Student: The feature that catches my eye on this target, the ribonuclease P protein component from Halorhodospira, is a histidine on a helix, with arginines close by. The binder is a nanobody, and these are the two starting chains.

Target sequence: MSADERFPRGARLLRRREFEGVLRAPEWRTANRYFRVSARQNQCGRPRLGLAVPKRVLRLAIQRHRVKRIIRESFRVRQGGLPDHDFVVGVRGAVAEADNATLFSALEELWAHARGRPCDGS

Starting nanobody sequence: QVQLVESGGGSVQAGGSLRLSCAASGSLANILTYGWFRQAPGKEREGVAALFTEDGSTYYANSVKGRFTVSLDNAKNTVYLQMNSLKPEDTALYYCAASSLKDTGPLPVRLYKYWGQGTQVTVSA

Modelled complex:
């Protein structure tokens, strides 16, 4: 596994203030049927991931664990091509009935959009 | 998986009106945004209007605001562009487009995955 595909603690958006800042004041926000992504540029030199998977959307813990795992895995594999942004990924109700392949494809769409955002070096 | 077919284009004198239609078919459950674009000869394709399917909110380019209205008939899966008070500078090939994405603002053209063939609108002085 390459260093770009690891998911270290430095790639996690752990501070509540930073997490809430991305949700309150994103530079951009994009959604599809299954997920929404709020993002803003960071000063950390790498992309970071935060998760918004609340009980009001997915009541069962096993549902939340499943979707969180899919989001983290998708980010881990794709992070090498992403801009240095903080990404907060939220879930929409449609995720509960979708199979894993559908959810991975939906996340790929959002990462492709993120790569196409105007930024330095692109 | 999604097909878009425009109709309603034609020639009209300045001050006139036209209504464009865009019939959508195929796998529409994932479509979150419809857009109208136009391209005049020698110019880049530009966004004219957008409609978000989930809440019905709309966006318009400043050059058409107050004159054009985008709407969606969910029963017919048809997007309309009502164009009033037409000007010669509105002359262009008009395209319907669709995306499985939505953004807080208008989506850039590269994020529309599905496109119609276009319908010509010509406004004479």
């Amino acid at each position: 596994m390459s260093a770009d595909e690891r998911f270290p603690r430095g790639a996690r958006l752990l501070r509540r203030r930073e997490f809430e800042g991305v949700l309150r004041a994103p530079e951009w926000r994009t959604a599809n049927r299954y997920f929404r992504v709020s993002a803003r540029q960071n000063q950390c030199g790498r992309p970071r991931l935060g998760l918004a998977v609340p009980k009001r959307v997915l009541r069962l813990a096993i549902q939340r664990h499943r979707v969180k795992r899919i989001i983290r895995e998708s980010f881990r594999v794709r992070q090498g091509g992403l801009p240095d942004h903080d990404f907060v990924v939220g879930v929409r109700g449609a995720v509960a009935e979708a199979d894993n392949a559908t959810l991975f494809s939906a996340l790929e769409e959002l990462w492709a959009h993120a790569r196409g955002r105007p930024c330095d070096g692109s | 998986q999604v097909q878009l077919v425009e109709s309603g284009g034609g020639s009209v004198q300045a001050g006139g009106s036209l209504r464009l239609s865009c019939a959508a078919s195929g796998s529409l459950a994932n479509i979150l945004t419809y857009g109208w674009f136009r391209q005049a000869p020698g110019k880049e394709r530009e966004g004219v209007a957008a409609l978000f399917t989930e809440d019905g909110s709309t966006y318009y380019a400043n050059s058409v605001k107050g004159r054009f209205t985008v709407s969606l008939d969910n029963a017919k899966n048809t997007v309309y562009l009502q164009m009033n008070s037409l000007k010669p500078e509105d002359t262009a090939l008009y395209y319907c487009a669709a995306s499985s994405l939505k953004d807080t603002g208008p989506l850039p053209v590269r994020l529309y995955k599905y496109w119609g063939q276009g319908t010509q609108v010509t406004v004479s002085a």

Tutor: That histidine is the target's H113, counting straight along the chain, as we do for the nanobody too. The binder's long CDR3 loop reaches it: L111 lies against it, and L101 covers it along with the target's T30 and E109. Nearby, the binder's D103 forms a salt bridge with the target's R117, and in CDR2 the binder's E54 forms one with the target's R92. One caution covers everything that follows: the structures and the binding effects are both computed, and no experiment has tested them.

Student: The first mutant is L111T, near the end of CDR3. How does a small polar side chain do there in place of a greasy one?

Tutor: It comes out ahead in the prediction, by a plain margin, so T111 joins the running best. L111 rests against the target's H113, while T111 only grazes it. Contact shrinks as the prediction improves, so the contacts don't explain the gain. Perhaps a smaller, more polar side chain simply suits this spot better.

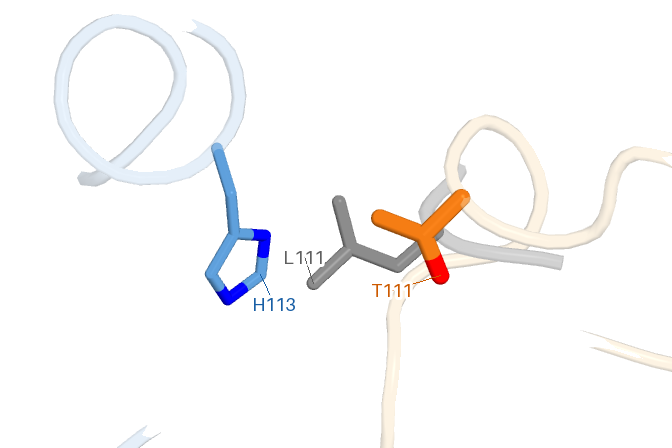
L111T in close-up, with the old side chain in gray, the new one in orange and the target's H113 in blue. Throughout, dashed lines are the polar contacts of just the one model drawn; only those that persist from model to model count as bonds in the text.

Student: Next is A29E in CDR1, which puts an acid where there was a small neutral residue. What happens?

Tutor: Computed binding stays about level, so the running best keeps A29. The alanine just brushes the target's R33, and E29 lies more fully against it. Opposite charges should attract, but the model shows no salt bridge here, which may be why the extra contact brings no predicted benefit.

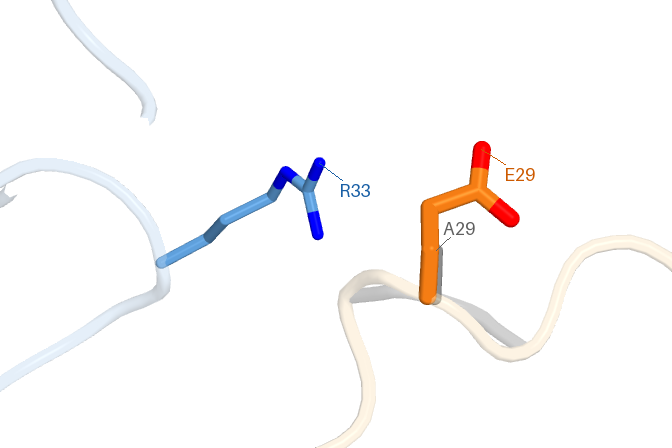
A29E in close-up, with the target's R33.

Student: One position along in CDR1, the edit is N30W. Does a large aromatic ring help?

Tutor: This one is a predicted loss, of plain size, and N30 stays. In the running best, N30 lightly touches the target's R33 and Y34. W30 covers both more fully, so lost contact can't be the reason. A side chain this bulky may fit less comfortably there, though that is only an inference.

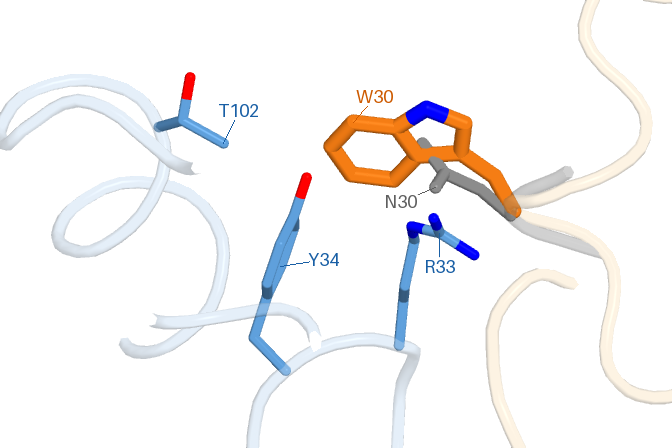
N30W in close-up, with the target's R33, Y34 and T102.

Student: Now D103L, in the middle of CDR3. It swaps a charged side chain for a greasy one of similar size.

Tutor: Computed binding goes down plainly, and D103 is kept. The aspartate hydrogen-bonds to the target's T30 and H113 and forms the salt bridge with its R117. L103 still lies against T30 and H113, but that is all it does, and the neighboring L101 loses its contact with T30. The likely reason is charge: leucine has none to offer R117.

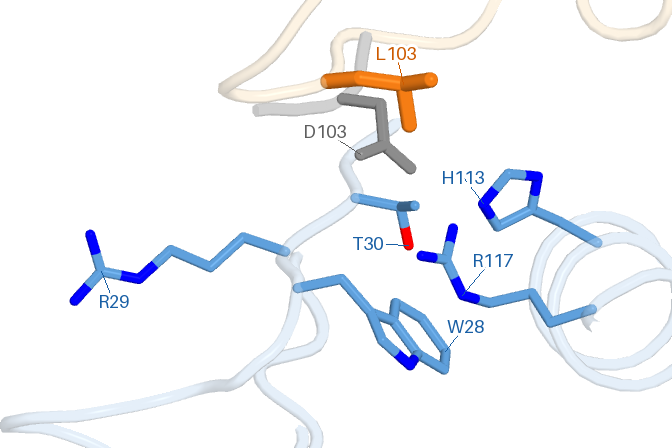
D103L in close-up, with the target's W28, R29, T30, H113 and R117.

Student: The next mutant makes several edits together: L32E in CDR1, then L101M, P108T and T111S in CDR3. How does it fare?

Tutor: It falls far behind in the prediction, and none of the edits is carried forward. Before the change, L32 sits against the target's N32, L101 covers T30, E109 and H113, and P108 and T111 both skim H113. Afterwards the model can't place the binder with any confidence, so there are no new contacts to interpret. The loss belongs to the group, and nothing here says which edit causes it.

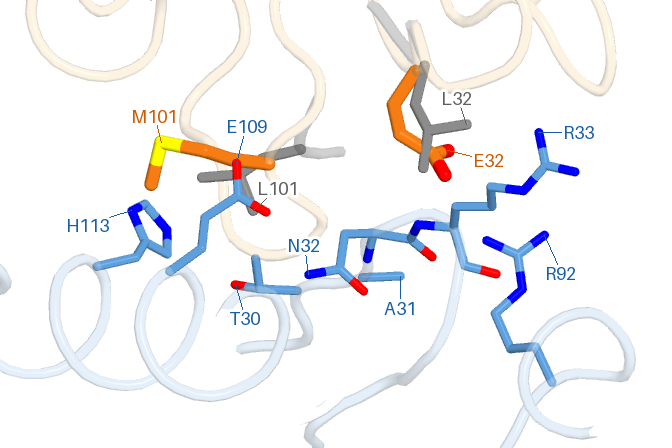
L32E and L101M in close-up, the mutant laid onto the earlier design's pose, with the target's T30, A31, N32, R33, R92, E109 and H113.

Student: Back to CDR1 for N30H. Histidine is a ring too, but smaller than tryptophan and more polar.

Tutor: The prediction barely moves, and the running best keeps N30. H30 settles against the target's R33, where N30 has only a light touch on R33 and Y34. Set beside the loss with W30, this fits the idea that size matters here, since a mid-sized polar ring is tolerated. More contact with R33 still earns nothing in the prediction.

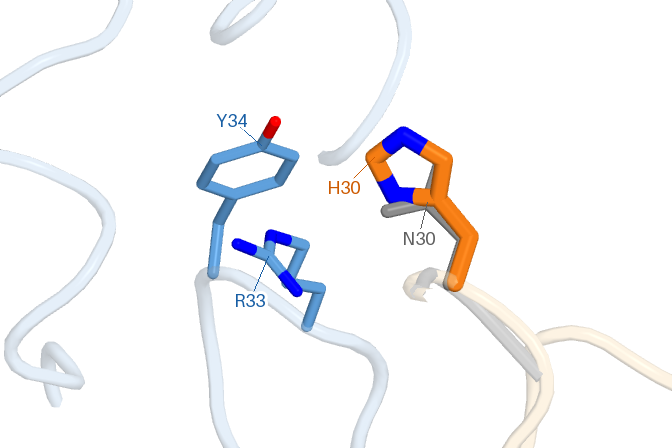
N30H in close-up, with the target's R33 and Y34.

Student: Then another combined mutant: N30W again, with S100A, L101Y and T104Y in CDR3.

Tutor: A large predicted loss, and the running best is unchanged. The edits touch several working contacts. S100 hydrogen-bonds to the target's E109, L101 covers T30, E109 and H113, and T104 pairs backbone to backbone with the target's R29, while its side chain bonds to that residue's backbone as well. The mutant has no dependable predicted pose, so what replaces these contacts is unknown. N30W was already a loss alone, but the shares of the other edits can't be separated.

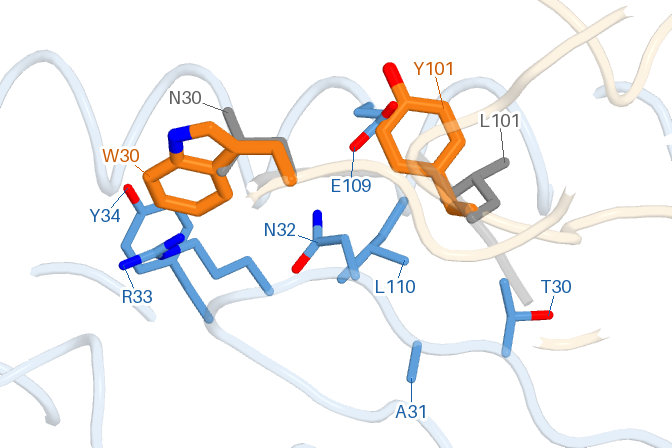
N30W and L101Y in close-up, the mutant laid onto the earlier design's pose, with the target's T30, A31, N32, R33, Y34, E109 and L110.

Student: What about L32H, E54W, L101F and T104P together, spread over all three loops?

Tutor: Computed binding drops sharply, so all four positions keep their residues. L32 rests on the target's N32, E54 holds the salt bridge with R92, and L101 and T104 make the CDR3 contacts we have just met. Again the model finds no placement it can trust. One cost is plausible: tryptophan carries no charge, so W54 can't restore the salt bridge with R92. How much of the loss that accounts for is unknown.

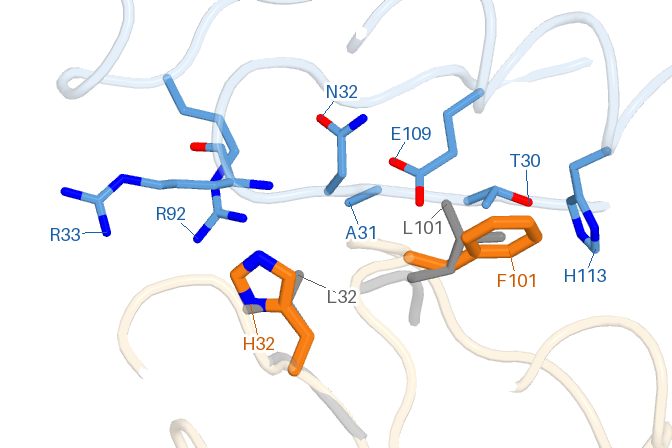
L32H and L101F in close-up, the mutant laid onto the earlier design's pose, with the target's T30, A31, N32, R33, R92, E109 and H113.

Student: The next mutant brings back A29E and adds S57K in CDR2, with K102M and P108A in CDR3.

Tutor: It comes out far ahead in the prediction, and all four edits enter the running best. Direct contacts at the edited positions hardly change. E29 only brushes the target's R33, K57 has no steady contact, M102 keeps the backbone pairing with A31 that K102 had, and A108 gives up a faint touch on H113. The additions are elsewhere: T104 now also reaches the target's W28, and R110 hydrogen-bonds to H113, both its side chain and its backbone. K102 put a positive charge near the target's R92 in the starting design, so removing it may help. A29E was neutral alone, but the gain can't be credited to any single edit.

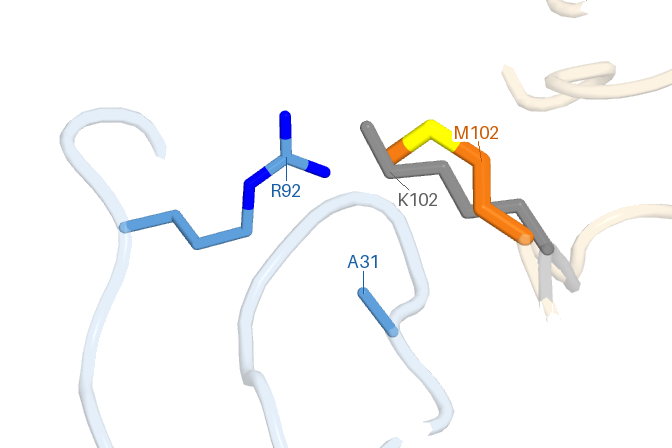
K102M in close-up, with the target's A31 and R92.

Student: With E29 now in place, the edit E29R reverses its charge. What does that do?

Tutor: Hardly anything, by the prediction, and E29 stays. R29 on the binder makes a hydrogen bond to the target's R33 through its own backbone, but it also brings like charge close to that arginine. Meanwhile the neighboring N30 loses its hydrogen bond to R33. The gain and the losses may roughly cancel.

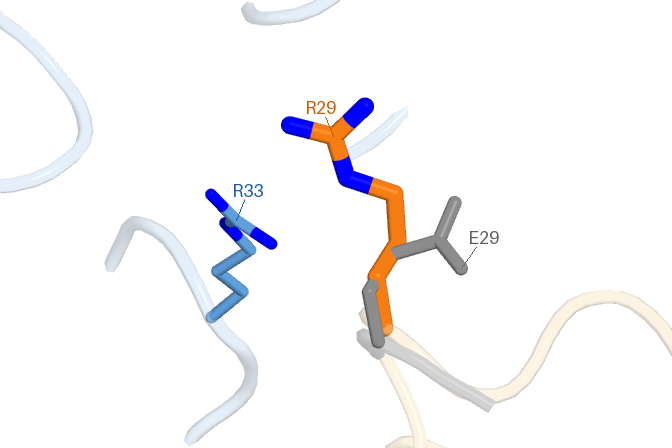
E29R in close-up, with the target's R33.

Student: And E29Y, a neutral aromatic at the same place?

Tutor: Computed binding is again about level, and E29 remains. Y29 hydrogen-bonds to the target's R33 and lies against it, but N30 once more loses its own bond to R33. One contact seems to be traded for another.

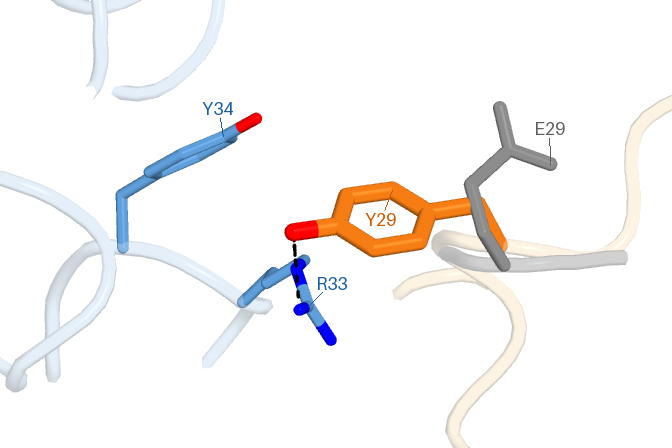
E29Y in close-up, with the target's R33 and Y34.

Student: Next come N30R, L101S, M102F and R110I in one mutant.

Tutor: It ends up far behind in the prediction, and the running best stands. R110 is the busiest of these residues: its side chain hydrogen-bonds to H113 and to the backbone of H113 and G116, and it lies along H113, G116, R117 and P118, despite the like charge of R117. An isoleucine side chain can't make those hydrogen bonds, which may contribute. N30's bond to R33, L101's broad contact and M102's pairing with A31 are also put at risk, and with no reliable pose the causes stay tangled.

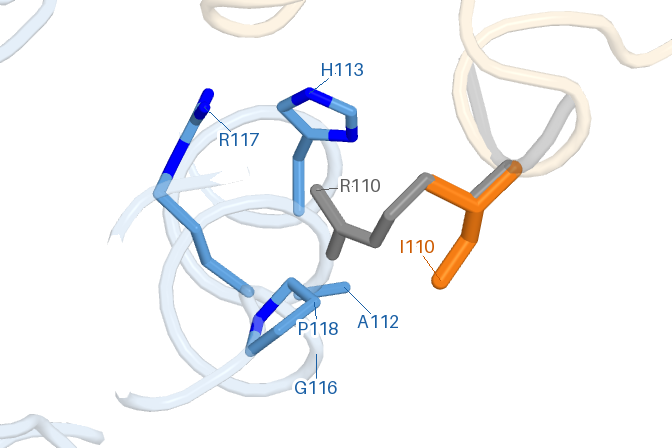
R110I in close-up, the mutant laid onto the earlier design's pose, with the target's A112, H113, G116, R117 and P118.

Student: How about L32E, E54W, T104K and T111Y together?

Tutor: A large predicted loss, so none is kept. This time the binder is modeled in a different pose. E32 forms salt bridges with the target's R29 and R36, and W54 lies over R24, P26 and R29. K104 and Y111 have no steady contact, whereas T104 held W28 and R29, and T111 sat against H113. The new salt bridges evidently don't make up for the old arrangement in the prediction, but no single edit can be blamed.

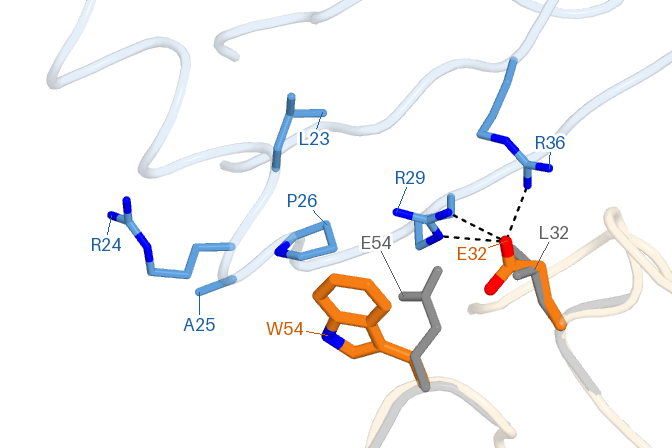
L32E and E54W in close-up, the old binder laid onto the new pose, with the target's L23, R24, A25, P26, R29 and R36.

Student: L32I is a much gentler edit, one greasy side chain for another of the same size.

Tutor: Even so, it is a predicted loss of plain size, and L32 stays. Both residues rest against the target's N32, so the listed contacts don't explain the difference. The two side chains branch differently, and shape may matter here.

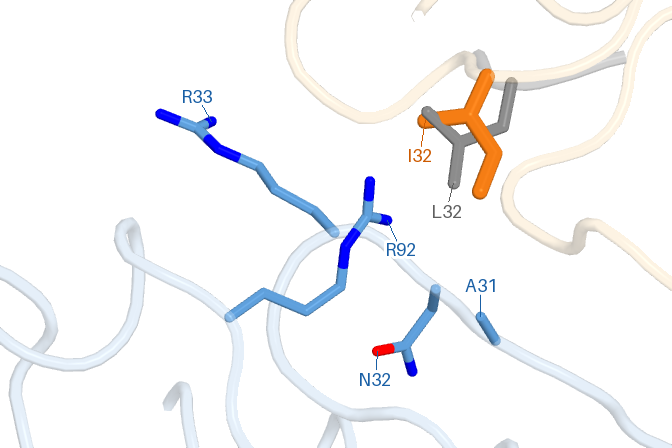
L32I in close-up, with the target's A31, N32, R33 and R92.

Student: And D103Q, which removes the charge but keeps a polar side chain?

Tutor: It comes out far behind in the prediction, and D103 is kept. Q103 still touches the target's T30 and H113 and hydrogen-bonds to H113, but the salt bridge with R117 is gone. Nearby, T104 no longer lies against R29, and R110 loses its bonds to the H113 side chain and the G116 backbone. As with L103, the missing negative charge is the likeliest reason.

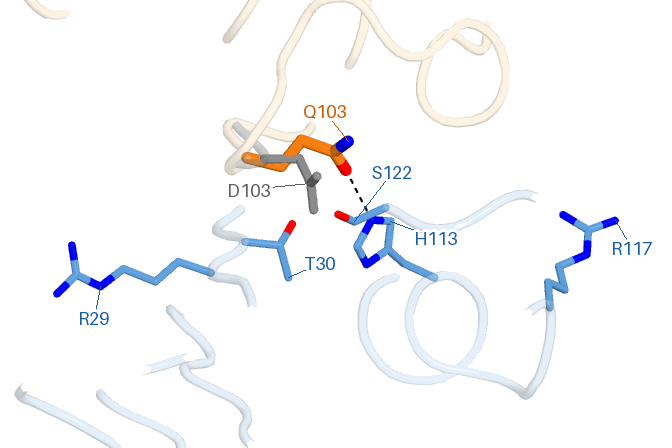
D103Q in close-up, with the target's R29, T30, H113, R117 and S122.

Student: So which design finishes on top?

Tutor: The one carrying A29E, S57K, K102M, P108A and L111T. Its predicted gain over the starting design is large.

Final nanobody sequence: QVQLVESGGGSVQAGGSLRLSCAASGSLENILTYGWFRQAPGKEREGVAALFTEDGKTYYANSVKGRFTVSLDNAKNTVYLQMNSLKPEDTALYYCAASSLMDTGPLAVRTYKYWGQGTQVTVSA

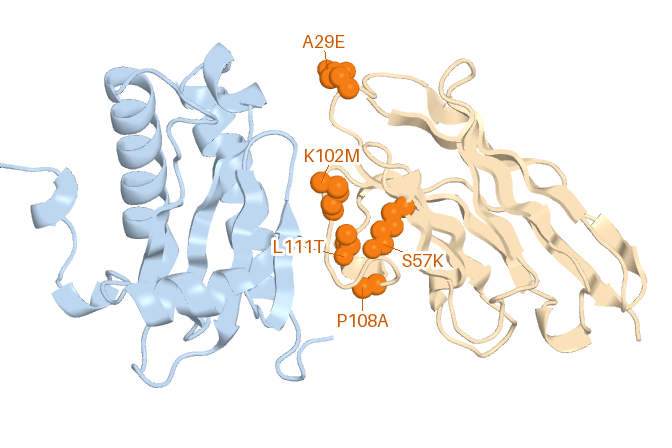
The whole final complex, with the target in pale blue, the binder in pale orange and the side chains that differ from the start as orange spheres.

Student: What does this target want from a binder?

Tutor: The predictions favor a CDR3 that spans the target's strand around W28 to A31 and its helix around H113. The clearest need is an acid at 103, facing R117: both neutral replacements lose, even the polar one. At 32 they favor leucine over isoleucine, and at 30 a modest polar residue over tryptophan. Position 29 is tolerant, since an acid, a base and an aromatic come out about level there. At 111, threonine does better than leucine.

Other positions carry contacts but were changed only in groups, so the advice is more tentative: keep an acid at 54 for R92, a small polar residue at 100 for E109, a greasy one at 101, threonine at 104 beside R29, and arginine at 110 for H113 and the end of the helix. At 102 the backbone pairing with A31 survives the move from lysine to methionine, and dropping the positive charge near R92 may help, though that edit came with others.

What to avoid is losing the charge at 103, crowding position 30, and replacing several contact residues at once. More contact isn't a reliable guide either: W30 touches more of the target and is still predicted to bind less well.